# Reading an antibody interface on Sm D2, mutant by mutant

An exposed phenylalanine sits on a strand of small nuclear ribonucleoprotein Sm D2, a core spliceosomal protein, in a site that mixes hydrophobic side chains with charged ones. Our binder, an antibody Fv, reaches it with both chains.

Target sequence: MKSEVTIEENRDNPEDGPLGLLSECVKDNAQVLINCRNNRKILGRVKAFDRHCNLLLTGVREIWVEVVKDKKKKKKINKDRYISILFLRGDSVILILRNPK

Starting design: VH: EVQLQESGPSLVKPSQTLSLTCSVTGDSVGSGMWSWIRKFPGNKLEYMGYIIFNGETDYHPSLKSRISITRDTSKNQYYLQLNSVTTEDTATYYCASELLDVWGAGTTVTVSS VL: DIVLTQSPATLSVTPGDSVSLSCRASQSLGGDVHWYQQKSHESPRLLIKYASELESGIPSRFSGSGSGTDFTLSINSVETEDFGMYFCQQPFDLLFTFGGGTKLEIK

Modelled complex:
């Protein structure tokens, strides 16, 4: 079962809204898929987060699309990389989707 | 609304340890990510390293053997320590927030006899 | 490590001119380039984030473009307050790097 949350303004009670989901993700060592505003998709595990929903992620696969020219035409290609640790600012996150473990 | 201010000595002798403090207001050093950057004579910038809200650090490979970044959340400060300085460490030192969107005013440190 | 190469090193212009500053990366960064302005006796100021997003409070005469390895900062109709240093910076890796800078100076 997938869980998703939209990152919103900071809340005082972390058990409500996105901080509650993130807390469960850390507790369960859950894998998440994150859509970012820079057209990046991030697959990784939430190691820690703070009250601004900034994330520290581990075991990260980062995926993005590049446009290249191929014989006078534009072509989109998928690119990816692996990162052992990633800091992600909370305001760059559009959507967090939790994969069940 | 976040503000950063560097403080520390303006003159350090070669082989000594450079110690700088960044005082932060408007947010907690226990959240986010905090950086040290320096600008050499000749207008070249070097990213020195960071400390993240969970206390993890990493540093520029050329500095790794002699740099330390630490913090004190009760004082809302974070610190730079650079050991065994030489004249090549003469620079203006800046602290900065996460995506380097807010910078301190900078402090100029001269390393000379 | 990621190397950012800025060109030209110095650009001499008259107020009212439009200019473009180049930043080239040693590897593909997607859109992960930020641009900073630093005037004399000031700290750096963020202008453009993620190649093309204008930072709040920055005049609309500034714009950014590019993807992959080639990035451009454009200033449409340079004003006297725009003279100073311009740096690109990559946030692609957590250990950030900066370009060598372009000095924008009055002709």
């Amino acid at each position: 079962m997938k869980s998703e949350v939209t990152i919103e303004e900071n809340r005082d009670n972390p058990e409500d809204g996105p901080l509650g989901l993130l807390s469960e993700c850390v507790k369960d060592n859950a894998q998440v898929l994150i859509n970012c505003r820079n057209n990046r998709k991030i697959l990784g595990r939430v190691k820690a987060f703070d009250r601004h929903c900034n994330l520290l992620l581990t075991g990260v696969r980062e995926i993005w699309v590049e446009v290249v020219k191929d014989k006078k035409k534009k072509k989109k290609i998928n690119k990816d990389r692996y990162i052992s640790i990633l800091f992600l600012r909370g305001d760059s996150v559009i959507l967090i989707l939790r994969n069940p473990k | 609304e976040v503000q950063l201010q560097e403080s520390g000595p303006s003159l350090v002798k070669p082989s000594q340890t450079l110690s700088l403090t960044c005082s932060v207001t408007g947010d907690s050093v226990g959240s986010g990510m905090w950086s040290w950057i320096r600008k050499f004579p000749g207008n070249k910038l070097e990213y020195m390293g960071y400390i993240i809200f969970n206390g993890e650090t990493d540093y520029h490979p050329s500095l790794k053997s002699r740099i330390s970044i630490t913090r004190d959340t009760s004082k809302n400060q974070y610190y730079l320590q650079l050991n065994s300085v030489t004249t090549e460490d003469t620079a203006t030192y800046y602290c900065a927030s996460e995506l380097l969107d807010v910078w301190g005013a900078g402090t100029t440190v001269t390393v000379s006899s | 490590d990621i190397v950012l190469t800025q060109s030209p090193a110095t650009l001499s212009v008259t107020p009212g001119d439009s200019v473009s500053l180049s930043c080239r990366a040693s590897q593909s960064l997607g859109g992960d380039v930020h641009w900073y302005q630093q005037k004399s006796h000031e700290s750096p100021r963020l202008l453009i984030k993620y190649a093309s997003e204008l930072e709040s409070g920055i005049p609309s005469r500034f714009s950014g473009s590019g993807s992959g390895t080639d990035f451009t900062l454009s200033i449409n109709s340079v004003e006297t307050e725009d003279f100073g240093m311009y740096f690109c910076q990559q946030p692609f890796d957590l250990l950030f790097t900066f370009g060598g800078g372009t000095k924008l100076e009055i002709k």

All structures and outcomes here come from a structural model, so they are plausible predictions that no experiment has checked. H: and L: mark the binder's heavy and light chains, target residues carry no prefix, and numbering is sequential along each chain.

The phenylalanine is F87, touched at the start by H:M33, H:F53, H:E98 and L:L94. CDR-H2 covers nearby L56, while acidic binder residues pair with K47, R40, R81 and R89. Each mutant is made from the current lead and compared with it, beginning with the starting design.

## 1. H:N54S + L:L94D

What happens if a CDR-H2 asparagine shrinks to serine and a CDR-L3 leucine becomes aspartate?

Result: A large predicted loss. In the lead, H:N54 rests on L56 and L:L94 on F87, but the mutant cannot be placed reliably. Burying a carboxylate against a phenyl ring is probably costly, though the serine may contribute too.

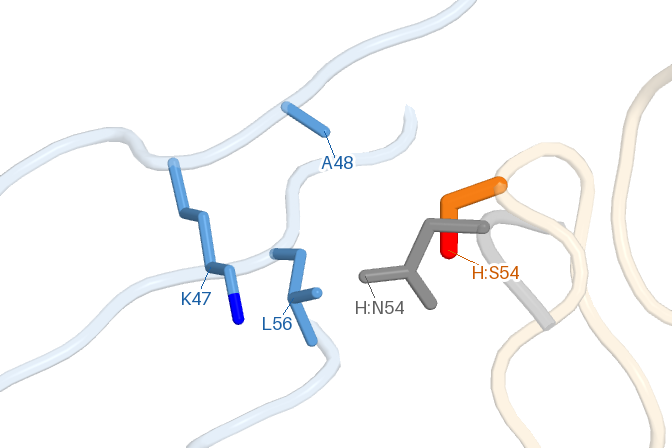
H:N54S near K47, A48 and L56, with the old side chain gray, the new one orange and target residues blue. The close-ups each come from a single predicted structure, whose polar contacts are dashed; only those that persist from model to model count as bonds in the text.

## 2. L:F92I + L:D93S

How do isoleucine and serine fare at these adjacent CDR-L3 positions?

Result: They are expected to reduce affinity. L:F92 lies against R40, W64 and R81, with a backbone hydrogen bond to R81, and L:D93 forms a salt bridge to that same arginine. The mutant's pose is uncertain, but removing both ring and charge plausibly loosens the hold on R81.

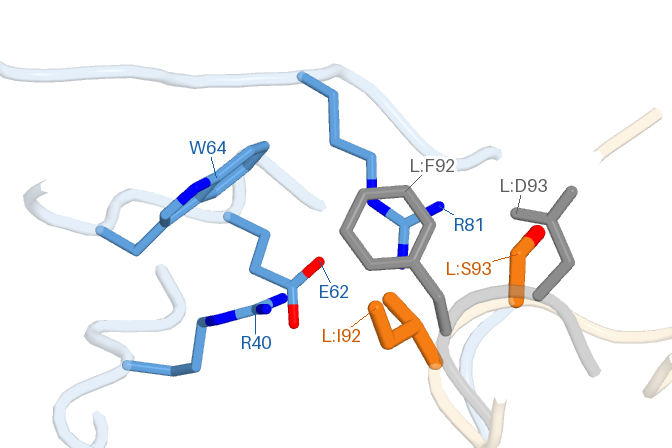
L:F92I + L:D93S overlaid on the lead's pose, with R40, E62, W64 and R81.

## 3. H:S31N + H:F53Y

What follows from an amide in CDR-H1 and a hydroxyl on the CDR-H2 phenyl ring?

Result: Predicted affinity is about the same, and the lead stays. H:N31 touches D50 as serine does. H:Y53 keeps A48, F49 and D50 and hydrogen-bonds to the F49 backbone, but leaves N54, L55, L56 and F87. The binder shifts: H:D27 trades H52 for R89, and H:G32 loses its backbone hydrogen bond to D50. Gains and losses appear to cancel.

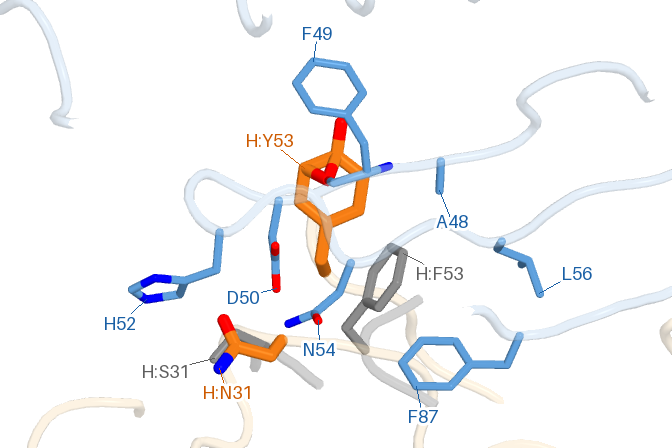
H:S31N + H:F53Y among A48, F49, D50, H52, N54, L56 and F87.

## 4. H:I52K + L:D32K

What does lysine do in both CDR-H2 and CDR-L1?

Result: The modelled interaction gets much weaker, with no dependable pose. H:I52 normally contacts L56, while L:D32 hydrogen-bonds to N38 and pairs with R40, despite lying near acidic E62. One lysine probably meets a hydrophobic surface and the other a like charge.

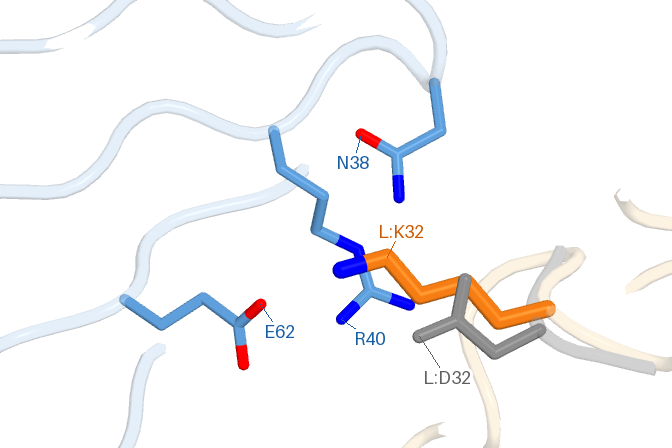
L:D32K overlaid on the lead's pose, with N38, R40 and E62.

## 5. H:I52T + L:D32Y

And if the same positions take uncharged threonine and tyrosine?

Result: This mutant is expected to be a far weaker binder. Its placement is unresolved, but threonine offers L56 less hydrocarbon than isoleucine, and tyrosine cannot form the salt bridge to R40. Either could account for the loss.

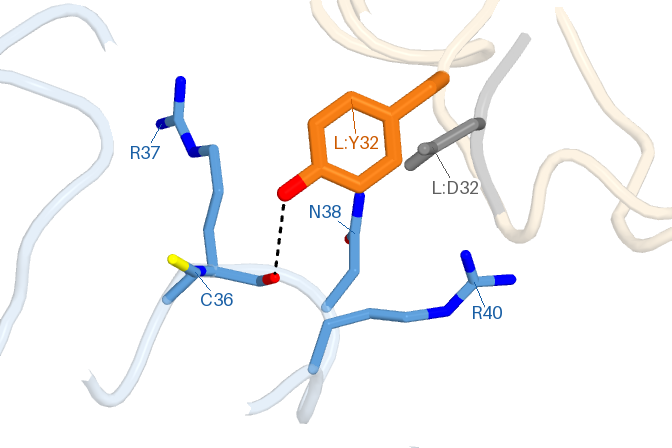
L:D32Y beside C36, R37, N38 and R40.

## 6. H:E56Q

What if a CDR-H2 glutamate keeps its shape and drops its charge?

Result: This is expected to hurt greatly. H:E56 forms a salt bridge with K47, and with glutamine the model finds no convincing fit. Since the two side chains are so alike in size, the negative charge is probably what matters.

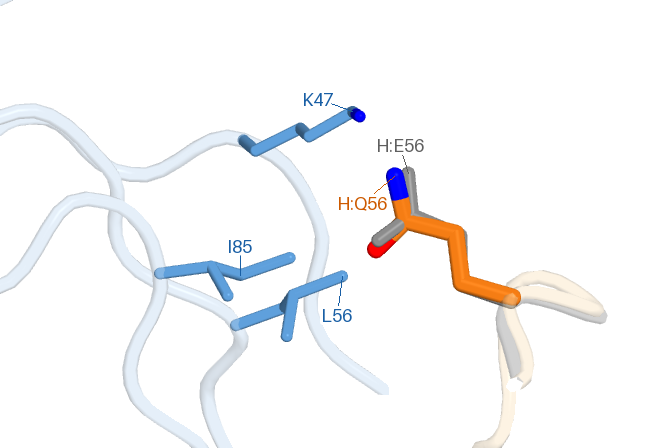
H:E56Q overlaid on the lead's pose, with K47, L56 and I85.

## 7. L:D32R

With both R40 and E62 nearby, how does arginine fare at this CDR-L1 position?

Result: Predicted affinity falls sharply. The aspartate that engages N38 and R40 is gone, and no reliable pose emerges. This single mutation suggests that pairing with R40 matters more than relieving repulsion from E62, although bulk may also count.

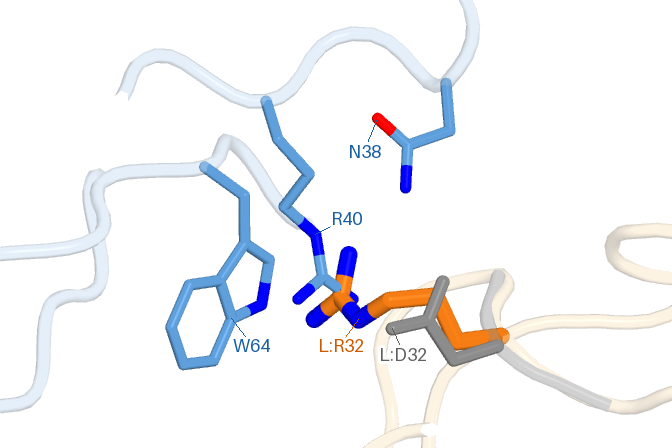
L:D32R overlaid on the lead's pose, with N38, R40 and W64.

## 8. H:I52Q + L:D32E

What about a longer acid in CDR-L1, together with glutamine in CDR-H2?

Result: The pair brings a large predicted loss and an uncertain pose. Glutamate keeps the charge but may overshoot N38 and R40, while glutamine puts a polar group where isoleucine meets L56. The two effects cannot be separated.

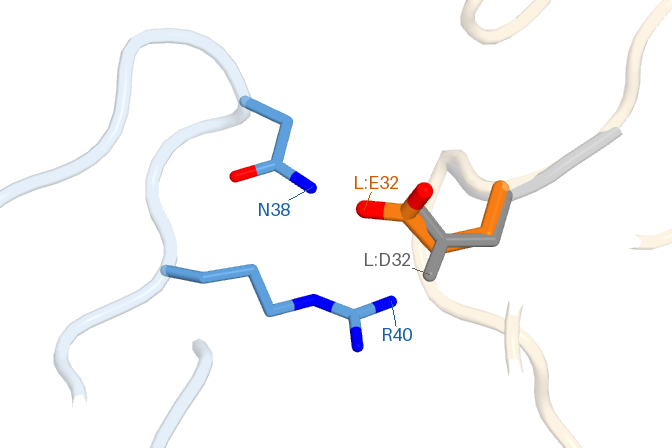
L:D32E overlaid on the lead's pose, with N38 and R40.

## 9. L:G31S + L:L94M

What happens when a CDR-L1 glycine becomes serine and the CDR-L3 leucine becomes methionine?

Result: The pair is expected to enhance affinity, and this mutant becomes the current lead. L:M94 keeps the F87 contact and also reaches L86, as suits a longer, flexible hydrophobic chain. L:S31 brushes N38 and R40, where glycine grazes only R40. The methionine's packing is the more visible change, but neither mutation is tested alone.

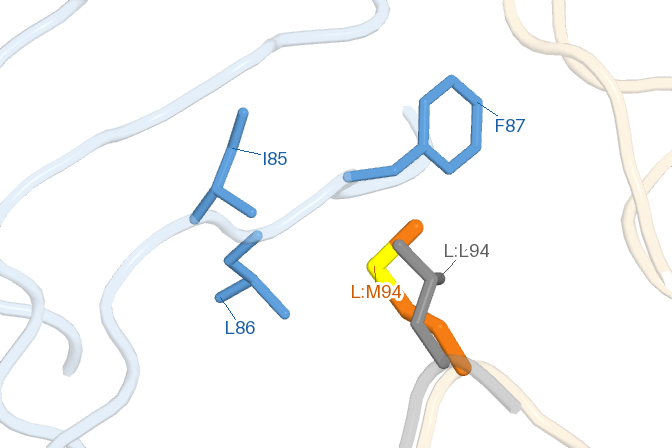
L:L94M beside I85, L86 and F87.

## 10. H:F53H + H:L99V

How does the site respond to histidine in CDR-H2 and valine in CDR-H3?

Result: The modelled interaction gets far weaker. H:F53 spans A48 to D50, N54 to L56, and F87, while H:L99 leans on R89. The mutant has no trustworthy pose; a smaller, more polar ring may fill that patch poorly, and valine may fall short of R89.

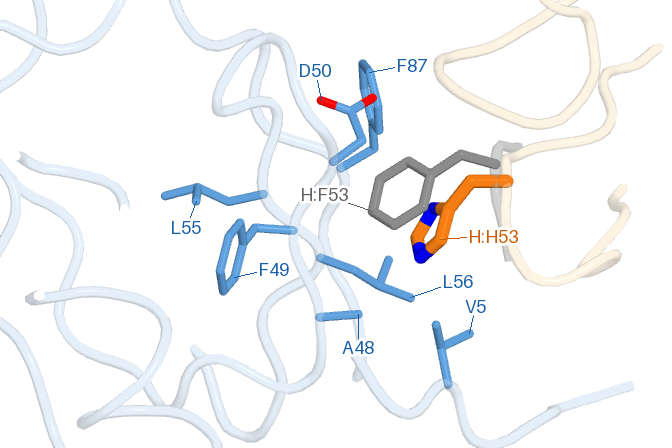
H:F53H overlaid on the lead's pose, with A48, F49, D50, L55, L56 and F87.

## 11. H:I52L + L:F92Y

What comes of an isoleucine isomer in CDR-H2 and an added hydroxyl in CDR-L3?

Result: A predicted gain, so both mutations join the current lead. H:L52 contacts L56 and F87, just as isoleucine does in the preceding lead. L:Y92 keeps its packing and backbone hydrogen bond with R81 but leaves R40 and W64. Packing of H:E98 on R89 and L:Y50 on N38 is also lost, so the contacts do not explain the gain.

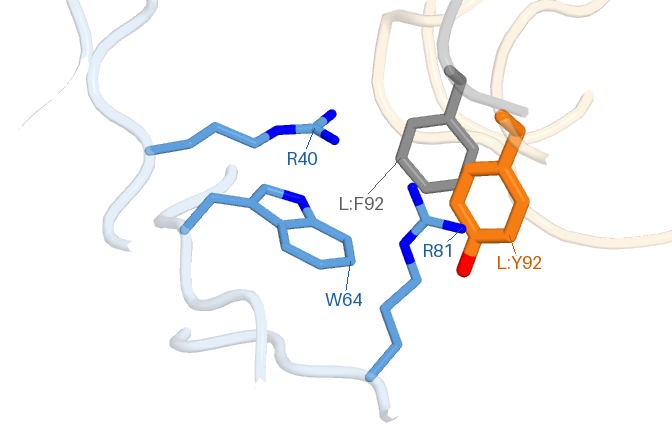
L:F92Y with R40, W64 and R81.

## 12. H:S31T

What does one extra methyl group do in CDR-H1?

Result: It is expected to reduce affinity greatly. Threonine still touches D50, but the binder shifts. H:D27 leaves R51 and H52 for R89, and H:G32 loses its hydrogen bond to D50, while H:L99 reaches I85 and L:D32 the S84 backbone. Branching may crowd the loop, yet mutant 3 shifts similarly at no net cost, so the size of this loss remains unexplained.

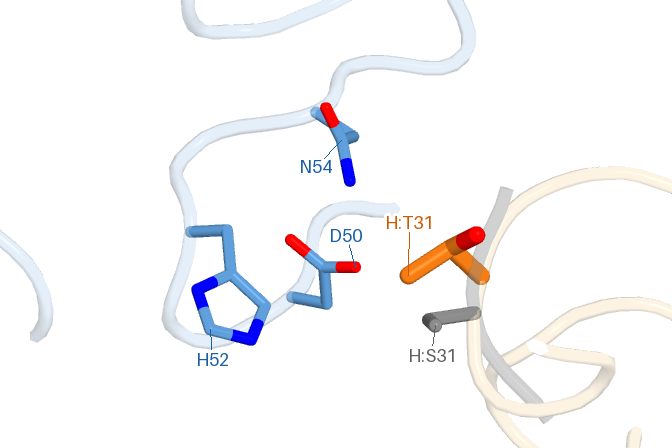
H:S31T beside D50, H52 and N54.

## 13. H:D27Y + H:L52E

What if CDR-H1 gives up an acid and CDR-H2 acquires one?

Result: A much weaker binder is expected, with no well-defined pose. In the lead, H:D27 pairs with R51 and hydrogen-bonds to H52, and H:L52 covers L56 and F87. Tyrosine forfeits the charge pairing, and glutamate probably suits those hydrophobic neighbours poorly.

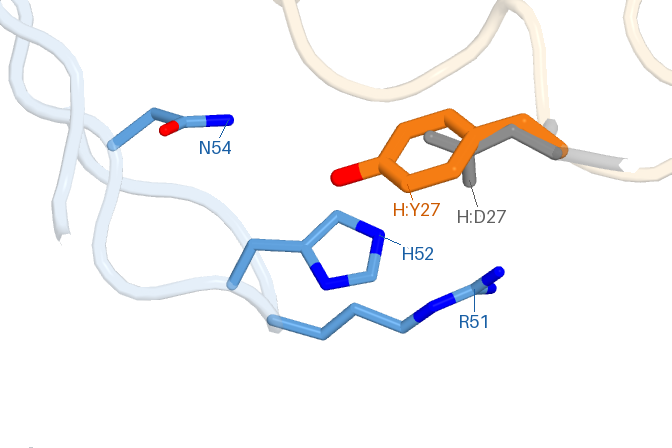
H:D27Y overlaid on the lead's pose, with R51, H52 and N54.

## 14. H:N54Y + L:M94L

How does tyrosine in CDR-H2 combine with a return to leucine in CDR-L3?

Result: The combination is expected to hurt badly. H:N54 touches L56 and L:M94 touches L86 and F87, but the mutant's contacts cannot be assigned. Because the starting design accommodates L:L94, suspicion falls on the bulky tyrosine, though the reversion may add to the cost.

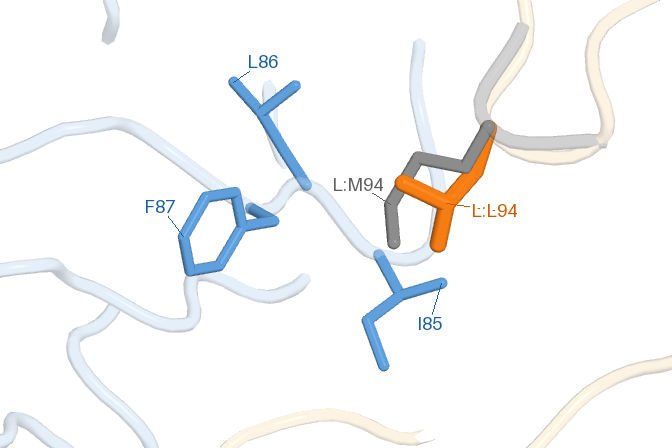
L:M94L overlaid on the lead's pose, with I85, L86 and F87.

## 15. H:F53R + H:L99Q

What do arginine in CDR-H2 and glutamine in CDR-H3 bring?

Result: The predicted loss is large, and the model cannot settle on a pose. H:F53 on the patch around L56 and H:L99 against R89 both give way to polar side chains. As in mutant 10, hydrophobic fit at one or both positions seems important.

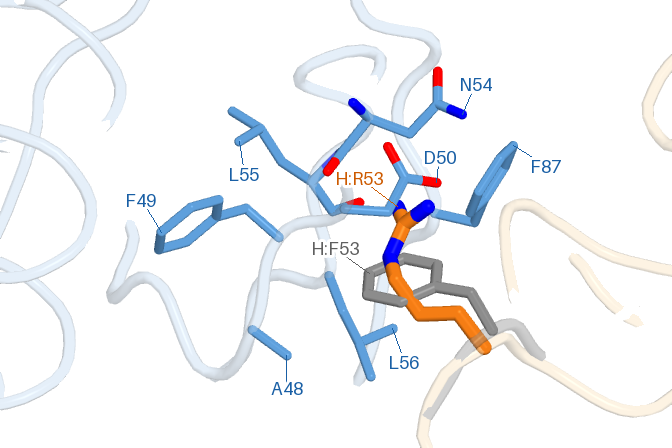
H:F53R overlaid on the lead's pose, with A48, F49, D50, N54, L55, L56 and F87.

## 16. L:G30V

What happens when a CDR-L1 glycine takes on a branched side chain?

Result: The modelled interaction gets stronger, making this the current lead. Glycine only skims R40, W64 and E66, whereas valine packs against R40 and W64. L:S31 gains a hydrogen bond to R40, although H:D101 loses its salt bridge to R89. Valine probably fills spare room beside the tryptophan ring and the arginine's side chain.

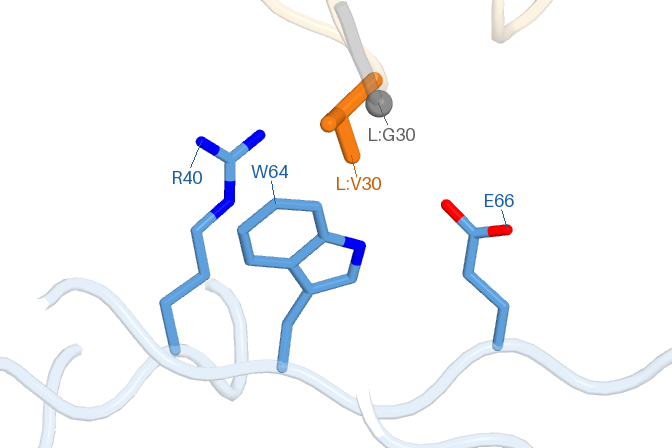
L:G30V with R40, W64 and E66.

## What Sm D2 wants from a binder

The best design overall is mutant 16, carrying H:I52L + L:G30V + L:G31S + L:F92Y + L:L94M. Its interface is confidently modelled, and it is expected to bind far more strongly than the starting design.

Final design: VH: EVQLQESGPSLVKPSQTLSLTCSVTGDSVGSGMWSWIRKFPGNKLEYMGYILFNGETDYHPSLKSRISITRDTSKNQYYLQLNSVTTEDTATYYCASELLDVWGAGTTVTVSS VL: DIVLTQSPATLSVTPGDSVSLSCRASQSLVSDVHWYQQKSHESPRLLIKYASELESGIPSRFSGSGSGTDFTLSINSVETEDFGMYFCQQPYDMLFTFGGGTKLEIK

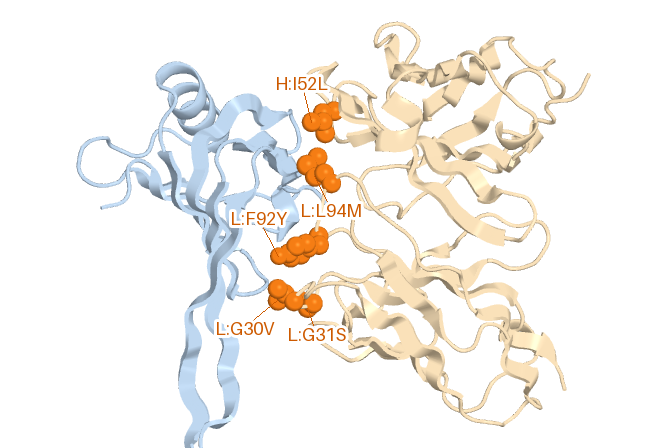
The final complex, with the target pale blue, the binder pale orange and side chains that differ from the start as orange spheres.

The predictions favor a hydrophobic centre over L56, L86 and F87. In the final design this comes from the ring of H:F53, the aliphatic H:L52, and the flexible H:M33 and L:M94. On the light-chain side, they favor a small hydrophobic residue, L:V30, against R40 and W64, the only gain traced to a single mutation. L:S31 hydrogen-bonds to R40, and L:Y92 both packs and hydrogen-bonds with R81.

Around that centre, they favor acids facing the target's basic residues: H:E56 with K47, L:D32 with R40 and R81, L:D93 with R81, H:D27 with R51, and H:E98 with R89, which H:L99 also touches. Single mutations support the first two most directly. A small serine at H:31 suits the approach to D50.

The predictions argue against neutralizing H:E56, reversing the charge of L:D32, or placing threonine at H:31. With less certainty, because the evidence comes from paired mutations, they also discourage replacing H:N54 or putting charged side chains into the hydrophobic centre.